Substitutions in an antibody Fv directed at a putative phage head-tail adaptor

The target was a putative SPP1-family phage head-tail adaptor from Rhizobiaceae, or possibly one domain of it. The site comprised a set of strands and their adjoining loops, rich in arginine and aromatic residues. All structures and binding effects were predicted from modelled interfaces, and none was measured.

Target sequence: MRTDTIDPGRMTARMELERPVDTPDGQGGISRAFVSAGALWTLIEPRVALITERAGEKIEHLEHDVWIRHRTDVSVGMRFRKGARLLAILSAFDPDESRRYLVCRCRETLR

Starting Fv: VH: QVQLVQSGSELKKPGASVRISCKASGYTFTDYTINWVRQAPGQGLEWMGWINADTGKLTYAQAFTGRFVFSLDTSVNTAYLQINSLEAGDTAVYYCARQDRPGNEYEEYWGQGTLVTVSS VL: QSALTQPPSASGSPGQSVTISCTGTSSDVVFWAFVSWYQQHPGSAPKLIIYEVDERPSGVPDRFSGSKSGNTASLTVSGLQAEDEADYYCSSLTRSLDDVFGGGTKLTVL

Computed backbone of the complex, before any changes:
């Protein structure tokens, strides 16, 4: 940690970008797995903490804006991984239309 | 093969205008953004801003608002930098550059540079 | 003055390693996830040698490596060769989404 100003709401992280691969589960549904689409540096900006209910259980979600260099192979359904942390990509956009950067709106589910 | 070919060097007097061209080939011009970078003699690189070749949207770095104008002619795949009311401090090499990231591979393409000399 | 500070010069003998630093100031918050390094020989356009802190474009030798710690990025040139004598620039992003370059480092091979 540096001794000058630090923005605790921002962090850089080396993360794995992952693409979903769906396979039949043998019971008429699918089993989703993820394969690597490469590792990259990210800037993570936390946005909001949300609580939702599912079957009477409260589930906490964190939403993040994840900044990366502009690229064309990022889509909804992909995710960022670092260890046990998983940030699901909900949308991706070029924040200023400069084709230099991409902002991925991501959701992380806490248990 | 992607190329950015810039117009030749210019010798100008203070108060004149100059227009530098950056002609693109080897790719779909309107799919990308052109950045402009300045380098005064013996000095470092300065990012000047960008223009999106599809939408015409642009931004100038704060130091380059006013006398510097980016424009496009998509019919000839060319970006332009115009400098009005030239000053001696505008003496520099001006570069155009394009970025791309196909999959996991990042690429950059730079023009060869255009020297503008402003002297009386 | 640049938001990214580099030493004005660096030197090493052939076969040695040299590290060039690039430090951002807190007043011009820079996105250290997006640090790039450029090599420029006299009379030539800059060439990208490192992007996203530590990635090398195709054709860049693996003796060029990048790293970061806090608000400081580093370029290391190992196995120094005569052709590595050049100016080196770091770049990153400000909060206003402007690209910014460091002031440059002249690397001399002794």
């Amino acid at each position: 940690m540096r001794t000058d100003t630090i923005d605790p709401g921002r962090m850089t992280a080396r993360m794995e970008l992952e693409r979903p691969v769906d396979t039949p589960d043998g019971q008429g549904g699918i089993s989703r797995a993820f394969v690597s689409a490469g590792a990259l540096w990210t800037l993570i900006e936390p946005r909001v903490a949300l609580i939702t209910e599912r079957a009477g259980e409260k589930i906490e979600h964190l939403e993040h804006d994840v900044w990366i260099r502009h690229r064309t192979d990022v889509s909804v359904g992909m995710r960022f991984r670092k260890g046990a942390r998983l940030l699901a990509i909900l949308s991706a956009f070029d924040p200023d239309e400069s084709r230099r950067y991409l902002v991925c709106r991501c959701r992380e589910t806490l248990r | 093969q992607v190329q950015l070919v810039q117009s030749g060097s210019e010798l100008k007097k203070p108060g004149a205008s100059v227009r530098i061209s950056c002609k693109a080939s080897g790719y779909t011009f309107t799919d990308y953004t052109i950045n402009w970078v300045r380098q005064a003699p013996g000095q470092g690189l300065e990012w000047m801003g960008w223009i999106n070749a599809d939408t015409g949207k642009l931004t100038y770095a704060q130091a380059f608002t006013g006398r510097f104008v980016f424009s496009l002619d998509t019919s000839v795949n060319t970006a332009y930098l115009q400098i009005n009311s030239l000053e001696a401090g505008d003496t520099a090499v001006y570069y155009c550059a394009r970025q791309d990231r196909p999959g996991n591979e990042y690429e950059e393409y730079w023009g060869q540079g255009t020297l503008v000399t402003v002297s009386s | 003055q640049s938001a990214l500070t580099q030493p004005p010069s660096a030197s090493g003998s052939p076969g040695q390693s040299v590290t060039i630093s690039c430090t951002g100031t807190s007043s011009d918050v820079v996105f250290w996830a997006f640090v790039s390094w450029y090599q420029q020989h006299p009379g030539s356009a800059p060439k990208l040698i490192i992007y996203e802190v530590d990635e090398r474009p195709s054709g860049v030798p693996d003796r060029f490596s990048g790293s970061k710690s806090g608000n400081t990025a580093s370029l290391t040139v190992s196995g120094l060769q005569a052709e590595d004598e050049a100016d080196y620039y770091c770049s990153s992003l400000t909060r206003s989404l402007d690209d910014v370059f460091g002031g440059g480092t002249k690397l001399t091979v002794l």

Residues were numbered sequentially along each chain. Those marked VH or VL belong to the binder, and all others to the target.

Scoring of the first mutant, VH N104H with VL F34Y and L97I, placed its predicted binding below that of the starting design. VH Asn104 had hydrogen-bonded to Arg71 and the Ala37 backbone. VL Phe34 had rested against Trp67, Ile68, Arg69 and Tyr101, and VL Leu97 against Trp67 and Asp96. The mutant could not be placed reliably on the target, leaving the cause unresolved.

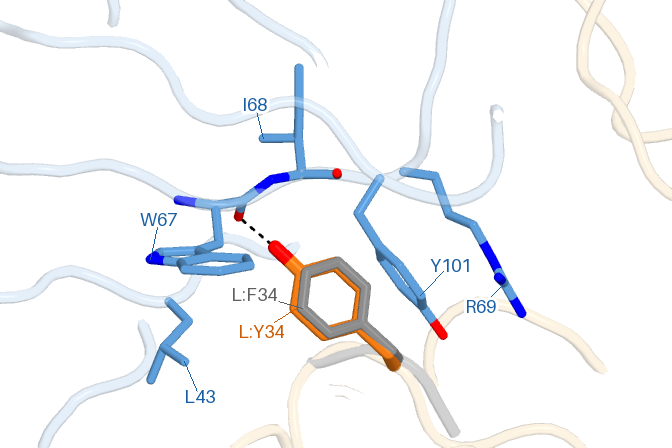
VL F34Y beside target Trp67, Arg69 and Tyr101, with the old side chain gray, the new one orange and target residues blue. In every panel, a dashed line is a polar contact in that particular model; the text counts only contacts that most of the models share.

Binding was examined for VH T33R and N104T with VL V53Y and D54S, and the prediction was a large loss. VH Thr33 had hydrogen-bonded to the Ser98 backbone, VL Val53 had touched Trp41, and VL Asp54 had bonded to Arg14 and Trp41. No reliable pose emerged, although a long cation in place of threonine may have been ill-suited to a loop carrying Arg99 and Arg100.

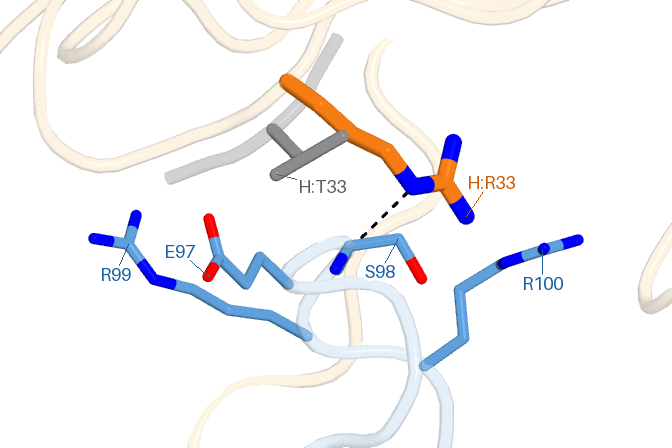
VH T33R beside target residues Glu97 to Arg100.

The complex bearing VH W50T and G103T with VL F34V and D99N was predicted to be about as tight as the starting one. VH Thr50 kept only Ser98 of the tryptophan's partners, and VH Thr103 merely grazed Thr72 in the loop the glycine had brushed. VL Val34 retained Arg69 and Tyr101, while VL Asn99 replaced a salt bridge to Arg100 with a hydrogen bond. New contacts, including a salt bridge from VL Arg95 to Glu45, may have offset the losses.

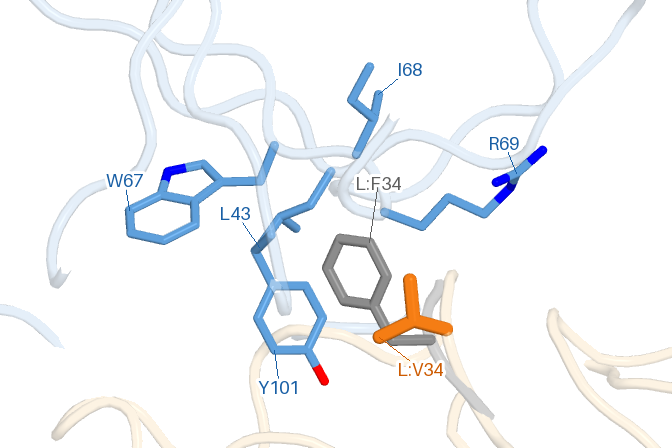
VL F34V beside target Trp67, Ile68, Arg69 and Tyr101.

With VH P102K, the complex was predicted to form more readily, and this mutant became the best design so far. Neither residue at this CDR-H3 position made lasting contact with the target. Elsewhere, VH Gln99 gained contact with Arg100, and VL Phe34 a backbone hydrogen bond to Arg69. Removing proline's backbone constraint may have let the loop settle differently.

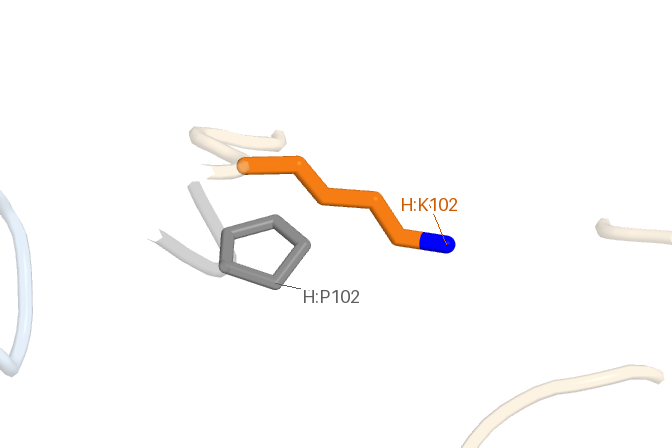
VH P102K, with no target residue near enough to be drawn.

Scoring of VH W50S placed its predicted binding level with the best design so far, which was retained. The CDR-H2 tryptophan had covered Asp96, Glu97 and Ser98, whereas serine only brushed Ser98. Together with W50T, this suggested that the large ring was dispensable.

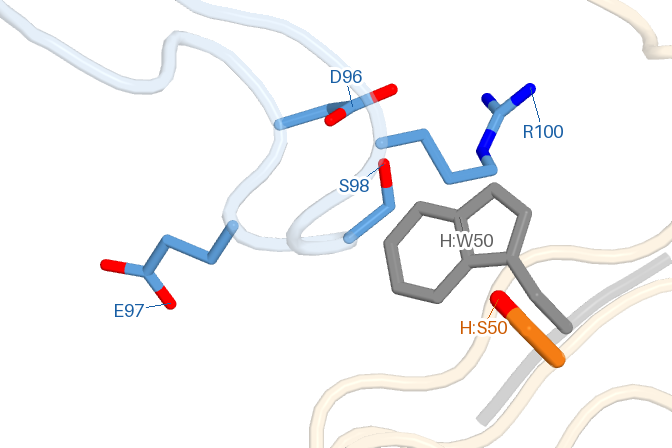
VH W50S beside target Asp96, Glu97, Ser98 and Arg100.

For VL S26Q, the computed result was parity, and the substitution was not kept. Neither serine nor glutamine engaged the target from this CDR-L1 position, consistent with a neutral exchange outside the interface.

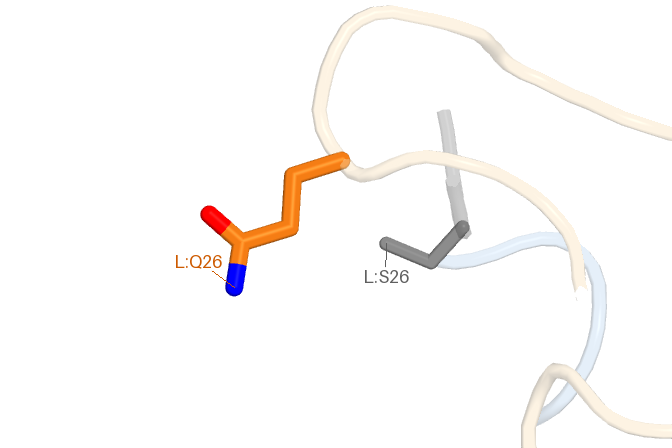
VL S26Q, with the old binder laid onto the new pose and no target residue near enough to be drawn.

The complex bearing VH Y32P and K57R with VL S26Y was predicted to be far looser than with the best design so far. VH Tyr32 had only grazed Arg99, VH Lys57 had lain against Glu97, and VL Ser26 had made no steady contact. No dependable pose was obtained. Proline may have distorted CDR-H1 between two residues that bonded to the target, but its effect was not isolated.

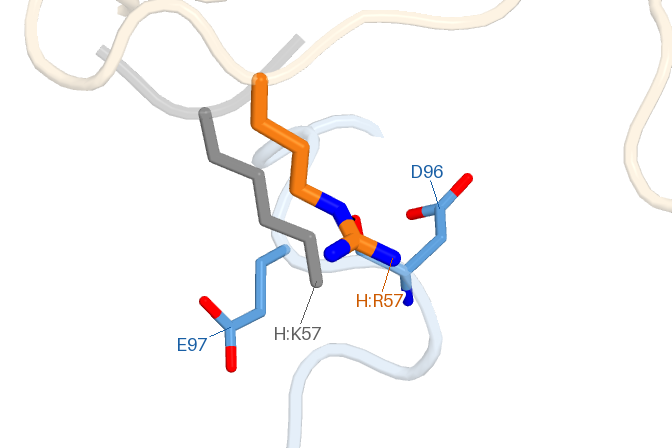
VH K57R beside target Asp96 and Glu97.

With VH W50N and N52E and VL F34I, the complex was expected to form far less readily. Its pose was uncertain. Smaller residues had been tolerated at VH 50 and VL 34, which cast some suspicion on N52E. VH Asn52 had hydrogen-bonded to the Glu97 backbone, and glutamate would have brought negative charge toward Asp96 and Glu97.

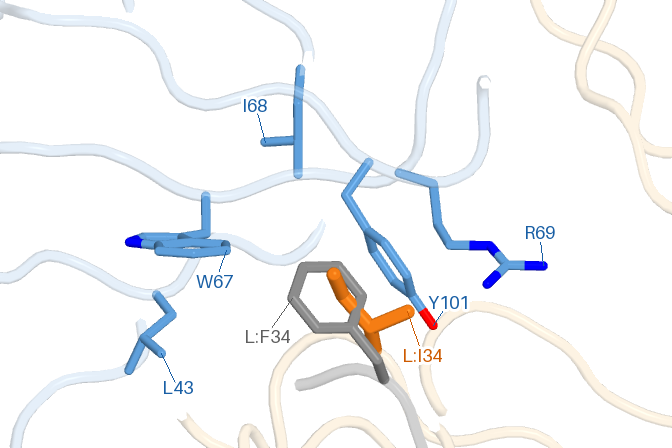
VL F34I beside target Trp67, Ile68, Arg69 and Tyr101.

Scoring of VH R101I and G103E with VL A33G and E55D predicted weaker binding than for the best design so far. VH Ile101 removed a like-charge approach to Arg71 and lay along Arg69, His70 and Arg71, while VH Glu103 found no steady partner. VL Asp55 kept the salt bridge to Arg14, but VL Gly33 lost the alanine's packing against Thr12 and Leu43. That lost packing, or greater loop flexibility, may have outweighed any electrostatic relief.

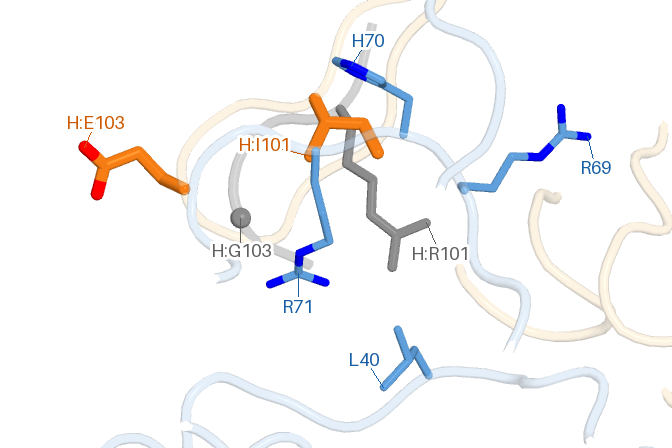
VH R101I and G103E near target Arg69, His70 and Arg71.

Binding was examined for VH R101K and N104D with VL F31V and R95M, and the prediction was parity. VH Lys101 preserved the like-charge approach to Arg71, and VH Asp104, like the asparagine by this stage, made only glancing contacts. VL Val31 kept Leu43 but lost Trp67, whereas VL Met95 gained packing against Arg10 and Leu43. These changes may have cancelled, and none was carried forward.

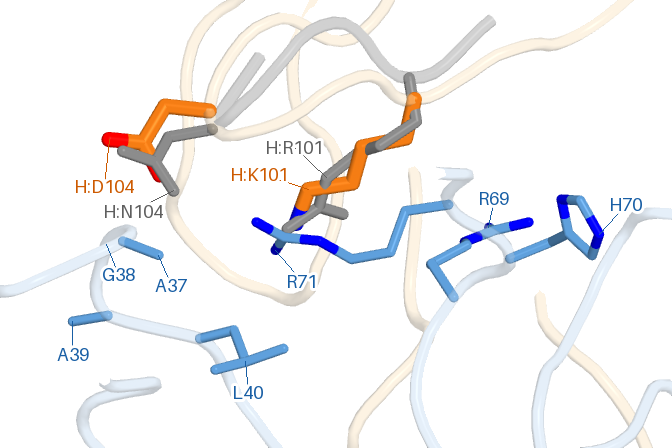
VH R101K and N104D near target Ala37, Gly38 and Arg71.

The complex bearing VL F34R was predicted to be looser than with the best design so far. Arginine gave up the phenylalanine's contacts with Trp67, Ile68, Arg69 and Tyr101 and lay beside the like charge of Arg100. Since valine had been tolerated in a combination, the charge probably mattered more than the missing ring alone.

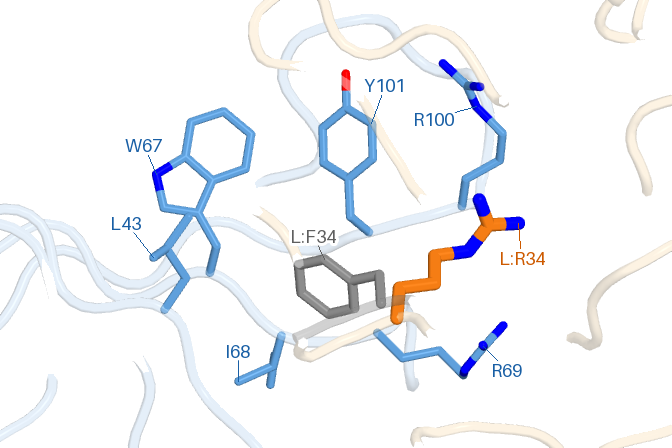
VL F34R near target Trp67, Arg69, Arg100 and Tyr101.

With VH Q99Y and R101H and VL V53I and D98E, the complex was predicted to form more readily, and all four substitutions were carried forward. VH His101, probably largely neutral, lay against His70 and ended the like-charge approach to Arg71. VL Ile53 reached Trp41, which valine had ceased to contact. VH Tyr99 lacked the glutamine's contact with Arg100 in this model, and VL Glu98 only brushed that residue. Reduced repulsion and added nonpolar packing were plausible contributors, but neither was isolated.

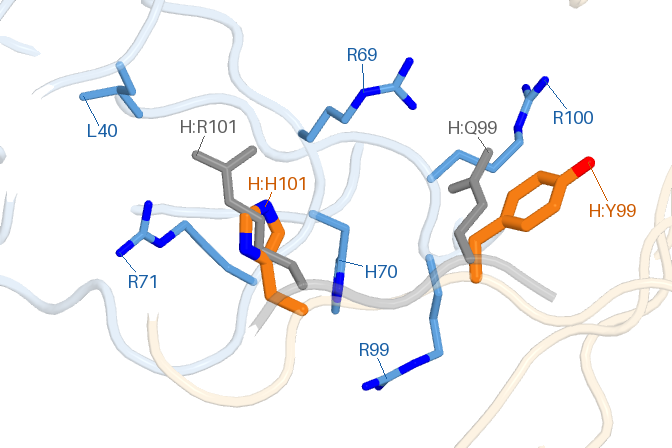
VH R101H and Q99Y near target Arg69, His70, Arg71 and Arg100.

Scoring of VL E55Q, E98Q and D99W placed predicted binding above the best design so far, which this mutant replaced. VL Gln55 lost the salt bridge to Arg14, and VL Gln98 made no steady contact. VL Trp99 lay against Arg100, giving up the aspartate's salt bridge to it and hydrogen bond to Tyr101. An indole can pair favorably with an arginine's flat, charged end. New hydrogen bonds from VH Asn35 to Arg100 and VH Thr55 to Glu97 may also have contributed.

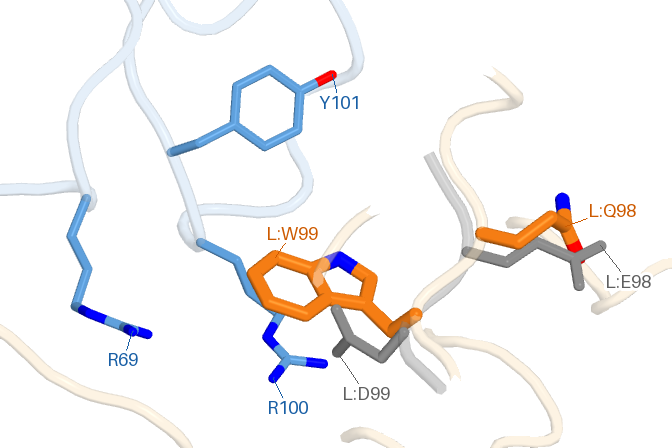
VL D99W and E98Q near target Arg69, Arg100 and Tyr101.

For VH D31R, Y32F, N104K and Y106F, the computed result was a loss, and the substitutions were discarded. VH Arg31 kept the backbone hydrogen bond to Arg99, VH Phe32 still grazed that residue, and VH Phe106 still rested on Arg69. VH Lys104 remained peripheral, while VH Thr33 lost its packing against Arg99. These small changes explained little, although positive charge added near an arginine-rich surface may have been unfavorable.

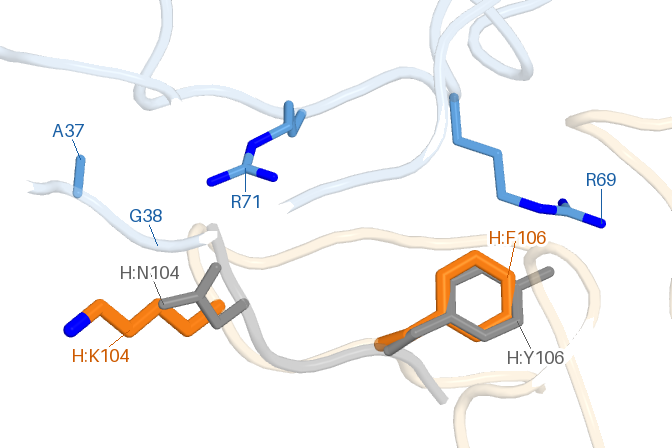
VH N104K and Y106F near target Ala37, Gly38, Arg69 and Arg71.

The best design overall carried VH Q99Y, R101H and P102K and VL V53I, E55Q, D98Q and D99W. Its predicted binding was far better than that of the starting design, and its interface was modelled with moderate confidence.

Final Fv: VH: QVQLVQSGSELKKPGASVRISCKASGYTFTDYTINWVRQAPGQGLEWMGWINADTGKLTYAQAFTGRFVFSLDTSVNTAYLQINSLEAGDTAVYYCARYDHKGNEYEEYWGQGTLVTVSS VL: QSALTQPPSASGSPGQSVTISCTGTSSDVVFWAFVSWYQQHPGSAPKLIIYEIDQRPSGVPDRFSGSKSGNTASLTVSGLQAEDEADYYCSSLTRSLQWVFGGGTKLTVL

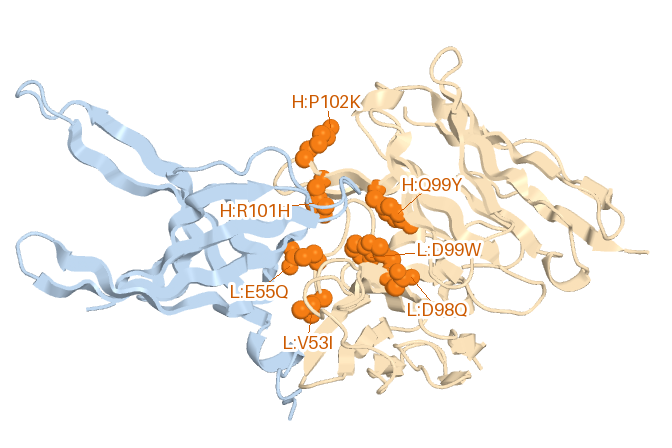
The final complex, with the target pale blue, the binder pale orange and side chains that differ from the start shown as orange spheres.

Overall, the predictions favored nonpolar side chains over the target's strands: VL Phe31, Phe34, Leu93 and Leu97 around Trp67, and VL Ala33 and Ile53 against Trp41. In the final model, rings lay against two of the arginines, with VH His101 and Tyr106 at Arg69, and VH Tyr99 and VL Trp99 at Arg100. Small polar residues, VH Thr33, Asn35, Asn52 and Thr55, hydrogen-bonded to the loop from Glu97 to Arg100. Acidic VH Asp54 and VL Glu52 paired with Arg99 and Arg69, respectively, although the salt bridges from VL 55 and VL 99 appeared expendable.

The predictions also favored lysine over proline at VH 102, and tolerated serine at VH 50 and glutamine at VL 26. They argued most directly against arginine at VL 34. On the weaker evidence of combined substitutions, they also discouraged arginine at VH 31 or VH 33, proline at VH 32 and glutamate at VH 52.